# Tuning a minibinder against a RelE/ParE family toxin

Our target is a type II toxin-antitoxin system RelE/ParE family toxin from the Parcubacteria group.

Target sequence: MFEISFDSRALKDLQTIPRQSALLLSKVLAIMEGNPFAPELRVKKLEDPLVGYRVRKGDYRILFEVVGKKVFVYAIRHRKDAYR

Starting binder sequence: SMEELRQAIAKLREMMKNALKYSPKEIEENMEEMFRLLKKVLGMTKKQFLAEYAKTAKNNADKSDNEVFEIFLALMTHDVKDDLEELEEQQ

In silico complex, binder last:
Amino acid sequence: MFEISFDSRALKDLQTIPRQSALLLSKVLAIMEGNPFAPELRVKKLEDPLVGYRVRKGDYRILFEVVGKKVFVYAIRHRKDAYR
Amino acid sequence: SMEELRQAIAKLREMMKNALKYSPKEIEENMEEMFRLLKKVLGMTKKQFLAEYAKTAKNNADKSDNEVFEIFLALMTHDVKDDLEELEEQQ
Repeated sequence: MFEISFDSRALKDLQTIPRQSALLLSKVLAIMEGNPFAPELRVKKLEDPLVGYRVRKGDYRILFEVVGKKVFVYAIRHRKDAYR
Repeated sequence: SMEELRQAIAKLREMMKNALKYSPKEIEENMEEMFRLLKKVLGMTKKQFLAEYAKTAKNNADKSDNEVFEIFLALMTHDVKDDLEELEEQQ
């Protein structure tokens, strides 16, 4: 199992999003604890100068690095709302 | 349109290749062009654009202006690529 930790700013981002969205992301994080590269996550490697990987869920993106058995979530980003 | 998204991605990547070499004036000029591109293809308002840049700078306070700009370009390029991918999936 992988241990998930958060950069303090990423944790703050997670705490400011709607509760329903946070619950969806928590399910993604639970899958990552088993395997951060699980096929269902459809992980993509980020391009330089960004480091690590990205998982997409709805309008949210989880950016993370993996070192040994640790997953370090360093950013949670929200796509802009593009539709009315 | 998909063509506009592809053109924006190409332009943003060109800026990324040069970002570390830009003078302060060149950063300012390319920031303005970047906003015009993102407004066109993502519908970003000026307020949203400045907020995203400010957040990127805050999260990378230990880095130079050039490095922050390069990171911001990379983040926005991924956002534009995501929109292109979604549009392609609707085809």

All the structures and binding outcomes we discuss are computed predictions, and none has been measured.

## Round 1: K40E

We begin with K40E, which brings a large predicted loss. The binder's Lys40, in helix 2, has no steady contact with the target, yet with glutamate there the complex can no longer be modelled reliably. The contacts don't explain this.

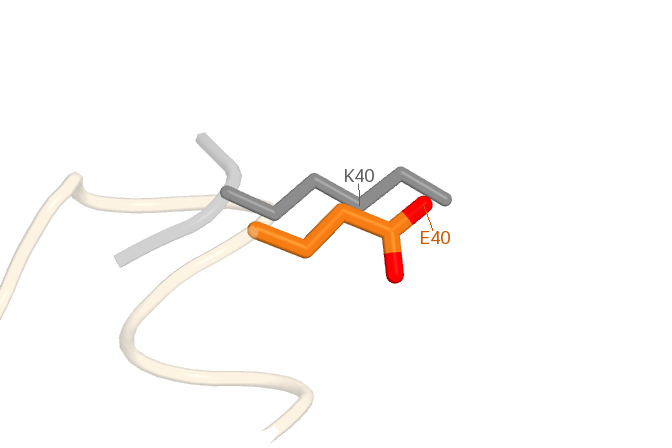
K40E overlaid on the earlier pose, with the old side chain gray, the new one orange and no target residue (otherwise blue) near enough to draw. These views use one predicted model apiece and draw its polar contacts as dashes; the text counts only contacts that most of the models share.

## Round 2: A74G

A74G comes out far behind in the prediction. The binder's Ala74, in helix 4, rests against the target's Pro49 and Leu50, and glycine leaves no dependable binding pose. Removing the methyl group probably costs both nonpolar packing and helix stability.

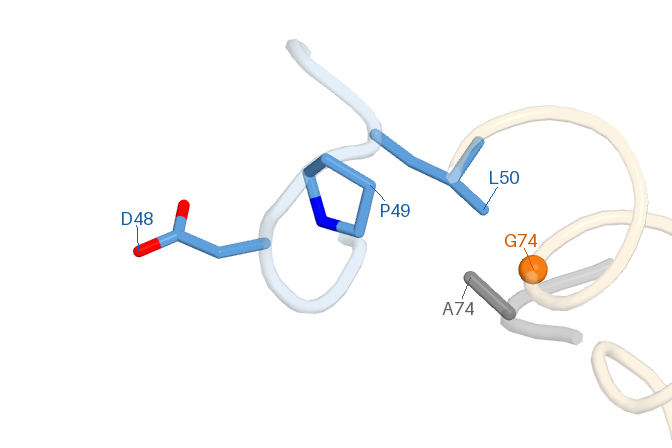
A74G overlaid on the earlier pose, with the target's Asp48, Pro49 and Leu50.

## Round 3: L75Y

L75Y is predicted to be tolerated, with essentially no change. Leu75, next along helix 4, lies against the target's Leu50 and Arg77. Tyrosine keeps Leu50 and trades Arg77 for Leu63, apparently an even exchange. We stay with leucine.

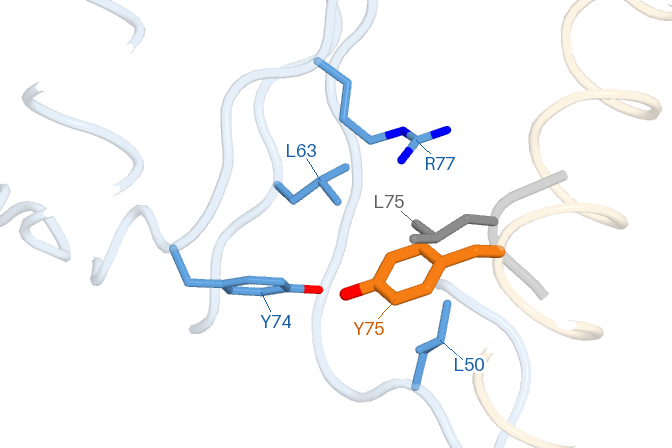
L75Y with the target's Leu50, Leu63, Tyr74 and Arg77.

## Round 4: N59D

With N59D we get a predicted gain, and a new running best. Asn59, in the binder's helix 3, leans on the target's Arg9 and makes a backbone hydrogen bond with it. Aspartate, similar in size but negative, keeps the packing and forms a salt bridge instead.

The pose also shifts. The binder's Ser1, Glu52 and His78 pick up the target's Tyr83, Lys80 and Arg54 respectively, while binder Asp83 loses target Arg79. So the benefit may extend beyond the new charge pair.

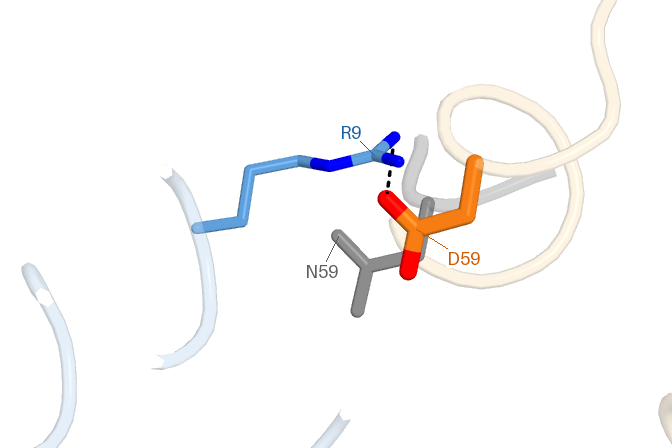
N59D with the target's Arg9.

## Round 5: A74L

A74L is predicted to be severely damaging. Where the binder's alanine fits against the target's Pro49 and Leu50, leucine yields no trustworthy complex. Since glycine also fares badly, I read this as a close fit with room for about a methyl group.

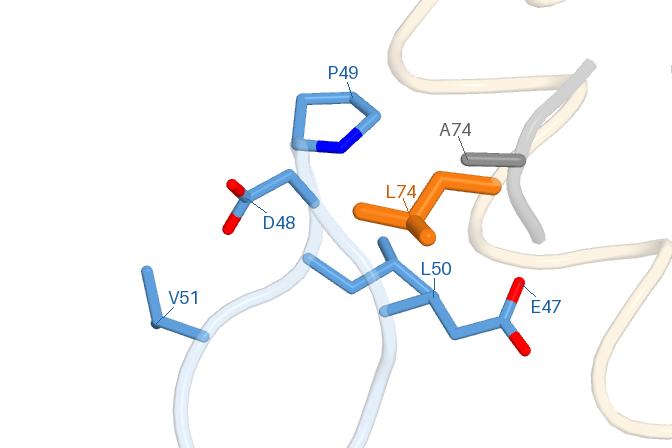
A74L overlaid on the earlier pose, with the target's Glu47, Asp48, Pro49, Leu50 and Val51.

## Round 6: D59Y

For D59Y, the prediction is a large loss. The binder gives up the aspartate that pairs with the target's Arg9, and its placement becomes uncertain. Both asparagine and aspartate are accommodated here, so the ring's bulk may matter as well as the missing charge.

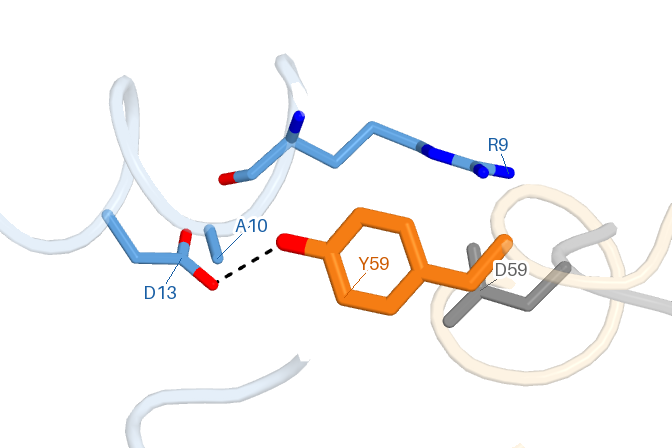
D59Y with the target's Arg9, Ala10 and Asp13.

## Round 7: E89I

E89I falls far behind the running best in the prediction. Glu89, near the end of helix 4, now forms salt bridges with the target's Arg42 and Arg56. Isoleucine offers those arginines no counter-charge, which plausibly explains why no reliable pose emerges.

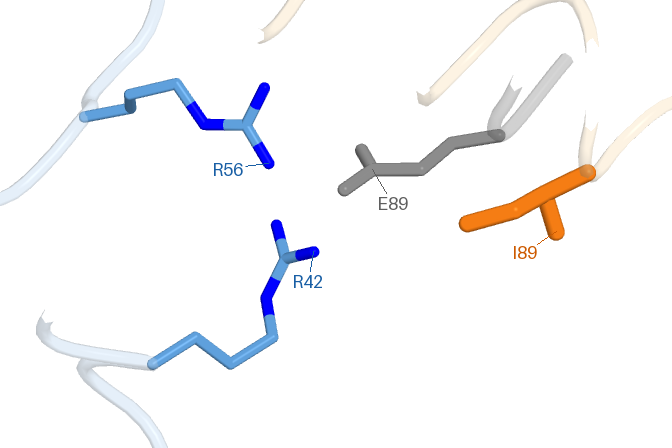
E89I overlaid on the earlier pose, with the target's Arg42 and Arg56.

## Round 8: H78L

H78L is predicted to be advantageous, and we carry it forward. His78, in helix 4, touches the target's Leu46 and Arg54, whereas leucine keeps only Leu46. A fully nonpolar side chain may simply suit that neighbor better.

Elsewhere, the binder's Met44 and Gln48 settle against target Tyr83, and binder Asp83 recovers its salt bridge to target Arg79. The binder's Ser1 and Leu42 lose their contacts, so again the change is more than local.

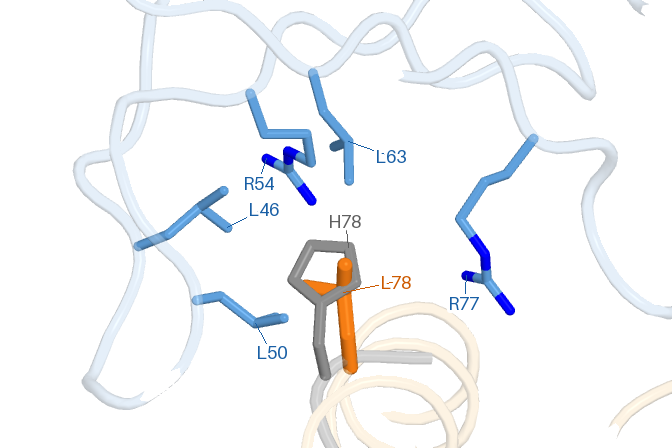
H78L with the target's Leu46, Leu50, Arg54, Leu63 and Arg77.

## Round 9: E89L

E89L gives a predicted loss. In the current running best, the binder's Glu89 pairs with the target's Arg56, and leucine makes no lasting contact. Taken with isoleucine, this suggests that the position needs its negative charge.

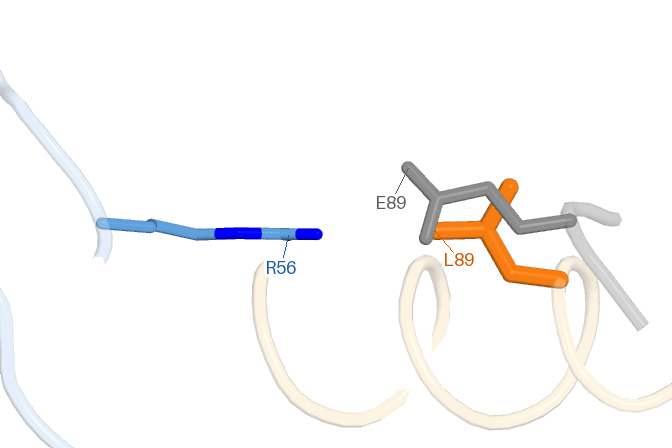
E89L with the target's Arg56.

## Round 10: I71Q

The prediction puts I71Q far behind. Ile71, in helix 4, sits against the target's Pro49, and with glutamine the binder finds no convincing pose. A flexible, polar side chain is probably a poor partner for proline's nonpolar ring.

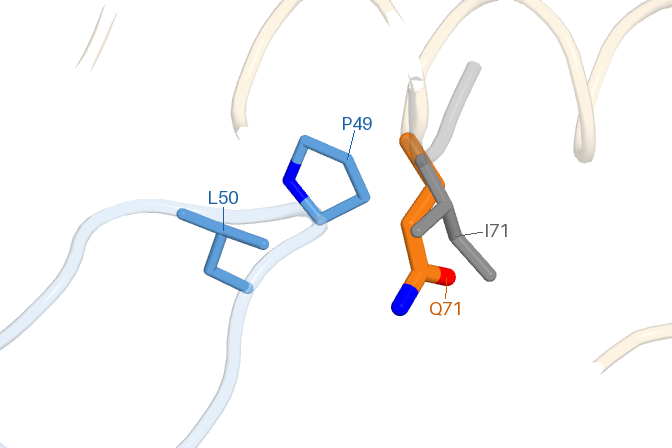
I71Q with the target's Pro49 and Leu50.

## Round 11: Q48F

Q48F comes out about level in the prediction. Gln48, in helix 3, touches the target's Tyr83, while phenylalanine lies against Lys80 instead. The binder's Glu52 and Glu86 lose salt bridges to target Lys80 and Arg79, and binder Asp82 stops packing against target Arg61. The new contact may offset those losses, but we keep glutamine.

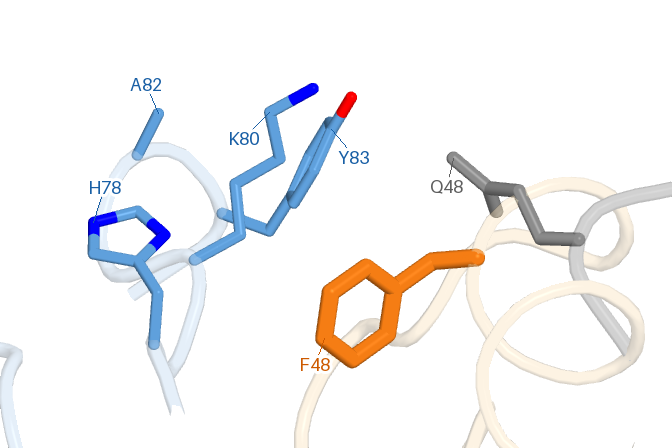
Q48F with the target's His78, Lys80, Ala82 and Tyr83.

## Round 12: D82W

D82W produces a large predicted loss. Asp82, in helix 4, forms salt bridges with the target's Arg54 and Arg61, and tryptophan leaves the binding mode unresolved. This substitution removes charge and adds bulk within a cluster of arginines, and either could be responsible.

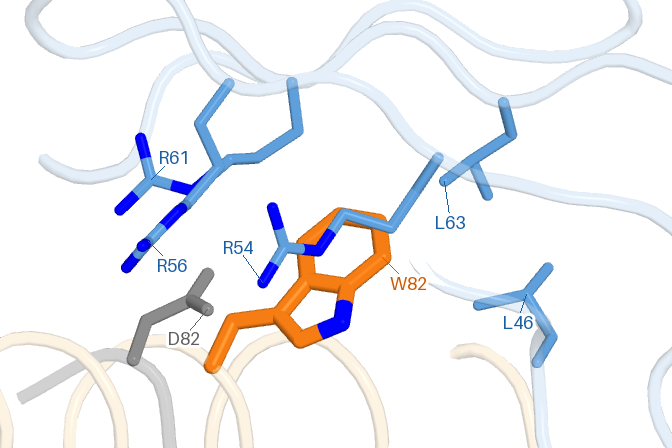
D82W with the target's Leu46, Arg54, Arg56, Arg61 and Leu63.

## Round 13: L75E

L75E is predicted to be damaging. Like the binder's leucine, glutamate touches the target's Leu50, and it turns the packing against Arg77 into a salt bridge. Binder Gln48 meanwhile loses target Tyr83. Notice that a new salt bridge does not guarantee a gain. Since tyrosine is tolerated, the likely cost is putting a charge against nonpolar surface.

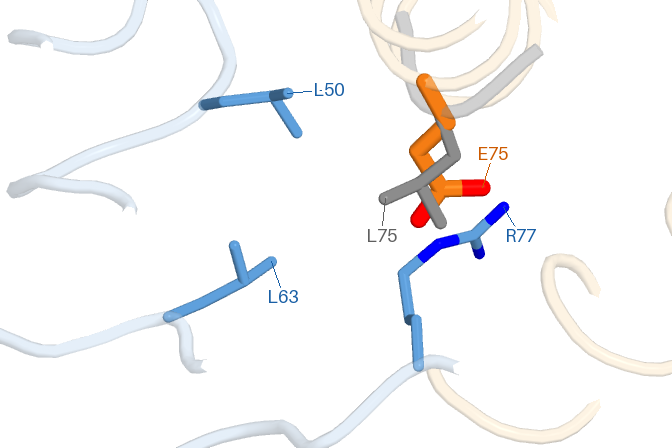
L75E with the target's Leu50, Leu63 and Arg77.

## Round 14: L75P

L75P lands far behind in the prediction. The binder loses the leucine that covers the target's Leu50 and Arg77, and no credible pose remains. Proline cannot donate a backbone hydrogen bond, so it probably also distorts helix 4, which carries most of the interface.

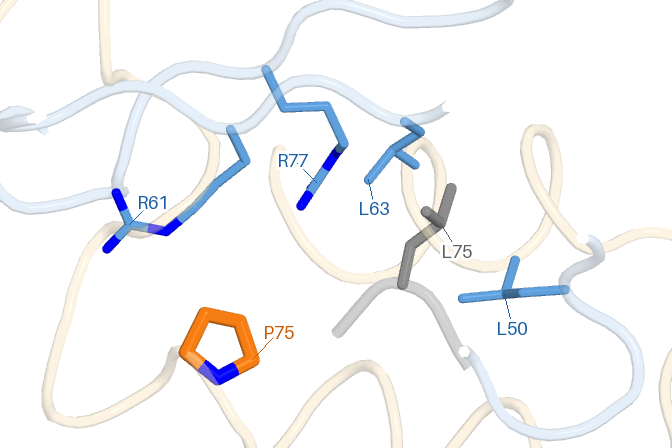
L75P overlaid on the earlier pose, with the target's Leu50, Arg61, Leu63 and Arg77.

## Round 15: A74V

A74V is a predicted loss. Alanine touches the target's Pro49 and Leu50, but valine keeps only Leu50. The binder's Glu52, Leu78 and Asp79 also lose the target's Lys80, Leu46 and Arg77 respectively. Even modest extra bulk seems to unseat the helix, leaving alanine preferred over glycine, valine and leucine.

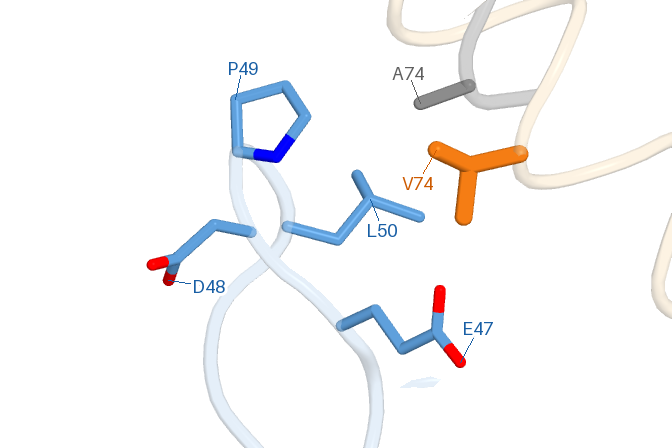
A74V with the target's Glu47, Asp48, Pro49 and Leu50.

## Round 16: D83E

D83E comes out ahead in the prediction and becomes the running best. Asp83, in helix 4, pairs with the target's Arg79 but sits close to the target's Asp81, a like charge. Glutamate keeps the salt bridge, and in this model the close approach disappears. Its extra methylene may let the carboxylate find a more comfortable position.

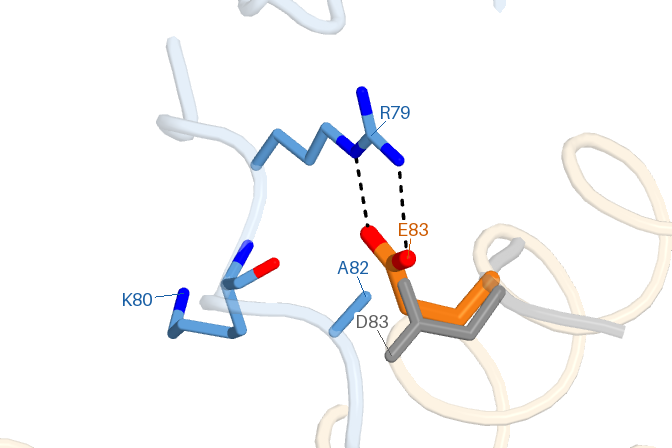
D83E with the target's Arg79, Lys80 and Ala82.

## Round 17: A19S

A19S comes out behind in the prediction. Neither alanine nor serine at this helix 1 position touches the target steadily. Elsewhere, the binder's Leu42 and Asp79 gain target Tyr83, and binder Gln48 hydrogen-bonds to the backbone of target Ala82. But binder Glu52 loses target Lys80, and binder Glu86 loses target Arg56 and Arg79. The effect looks indirect, and the contacts don't reveal its cause.

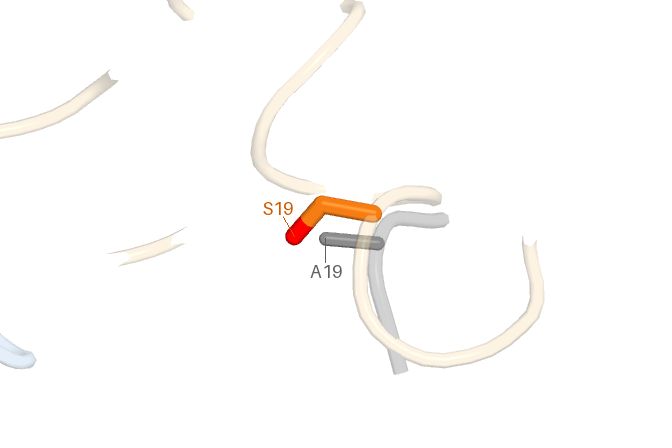
A19S, with no target residue near enough to draw.

## Round 18: K81Q

K81Q yields a predicted gain, and we keep it. Lys81, in helix 4, forms a salt bridge with the target's Glu47. Glutamine instead hydrogen-bonds to the target's Lys44, which the binder's Leu78 now touches too. Shedding a positive charge beside so basic a surface may be worth more than the lost bridge.

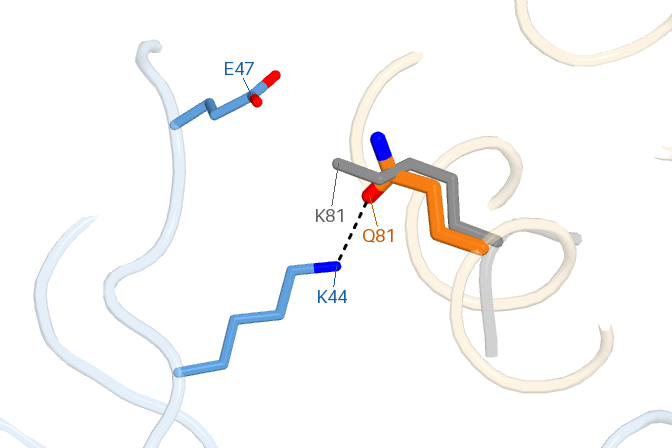
K81Q with the target's Lys44 and Glu47.

## What this target wants from a binder

The best design overall carries N59D/H78L/K81Q/D83E. It comes out far ahead of the start in the prediction, with a confidently modelled interface.

Final binder sequence: SMEELRQAIAKLREMMKNALKYSPKEIEENMEEMFRLLKKVLGMTKKQFLAEYAKTAKDNADKSDNEVFEIFLALMTLDVQDELEELEEQQ

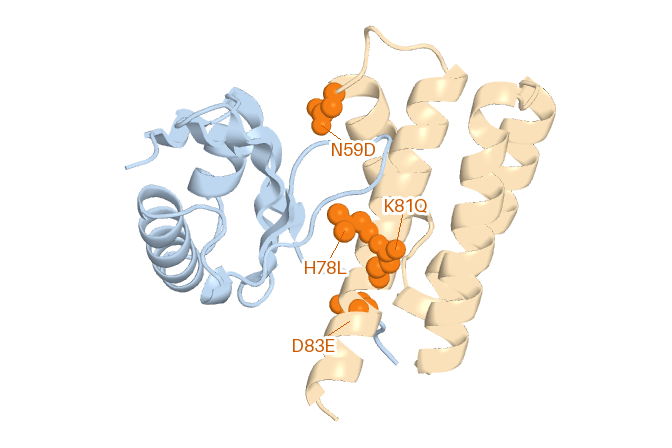
The final complex, with the target pale blue, the binder pale orange and the side chains that differ from the start as orange spheres.

The predictions favor an intact helix 4 that presents a nonpolar patch followed by an acidic stretch. The binder's Ile71, Ala74, Leu75 and Leu78 cover the target's Leu46, Pro49 and Leu50. Position 71 appears to need nonpolar character, 74 the small size of alanine, and 75 a sizeable uncharged side chain such as leucine or tyrosine. At 78, leucine is favored over histidine.

Further along, the binder's Asp79, Asp82, Glu83, Glu85, Glu86 and Glu89 meet a basic surface formed by the target's Arg42, Lys44, Arg54, Arg56, Arg61, Arg77, Arg79 and Lys80. Neutral glutamine is favored over lysine at binder position 81, and glutamate over aspartate at 83, although Glu83 lies near the target's Asp81 in the final model.

Outside helix 4, the predictions favor aspartate at binder position 59, facing target Arg9. Binder Arg13 pairs with target Glu47, and binder Glu52 with target Arg77 and Lys80, but neither position is varied here.

Finally, the predictions argue against proline or glutamate at binder position 75, anything larger or smaller than alanine at 74, and hydrophobic replacements for the acids at 59, 82 and 89. They also favor leaving the binder's Ala19 and Lys40 in place, a reminder that residues without a steady target contact can still matter.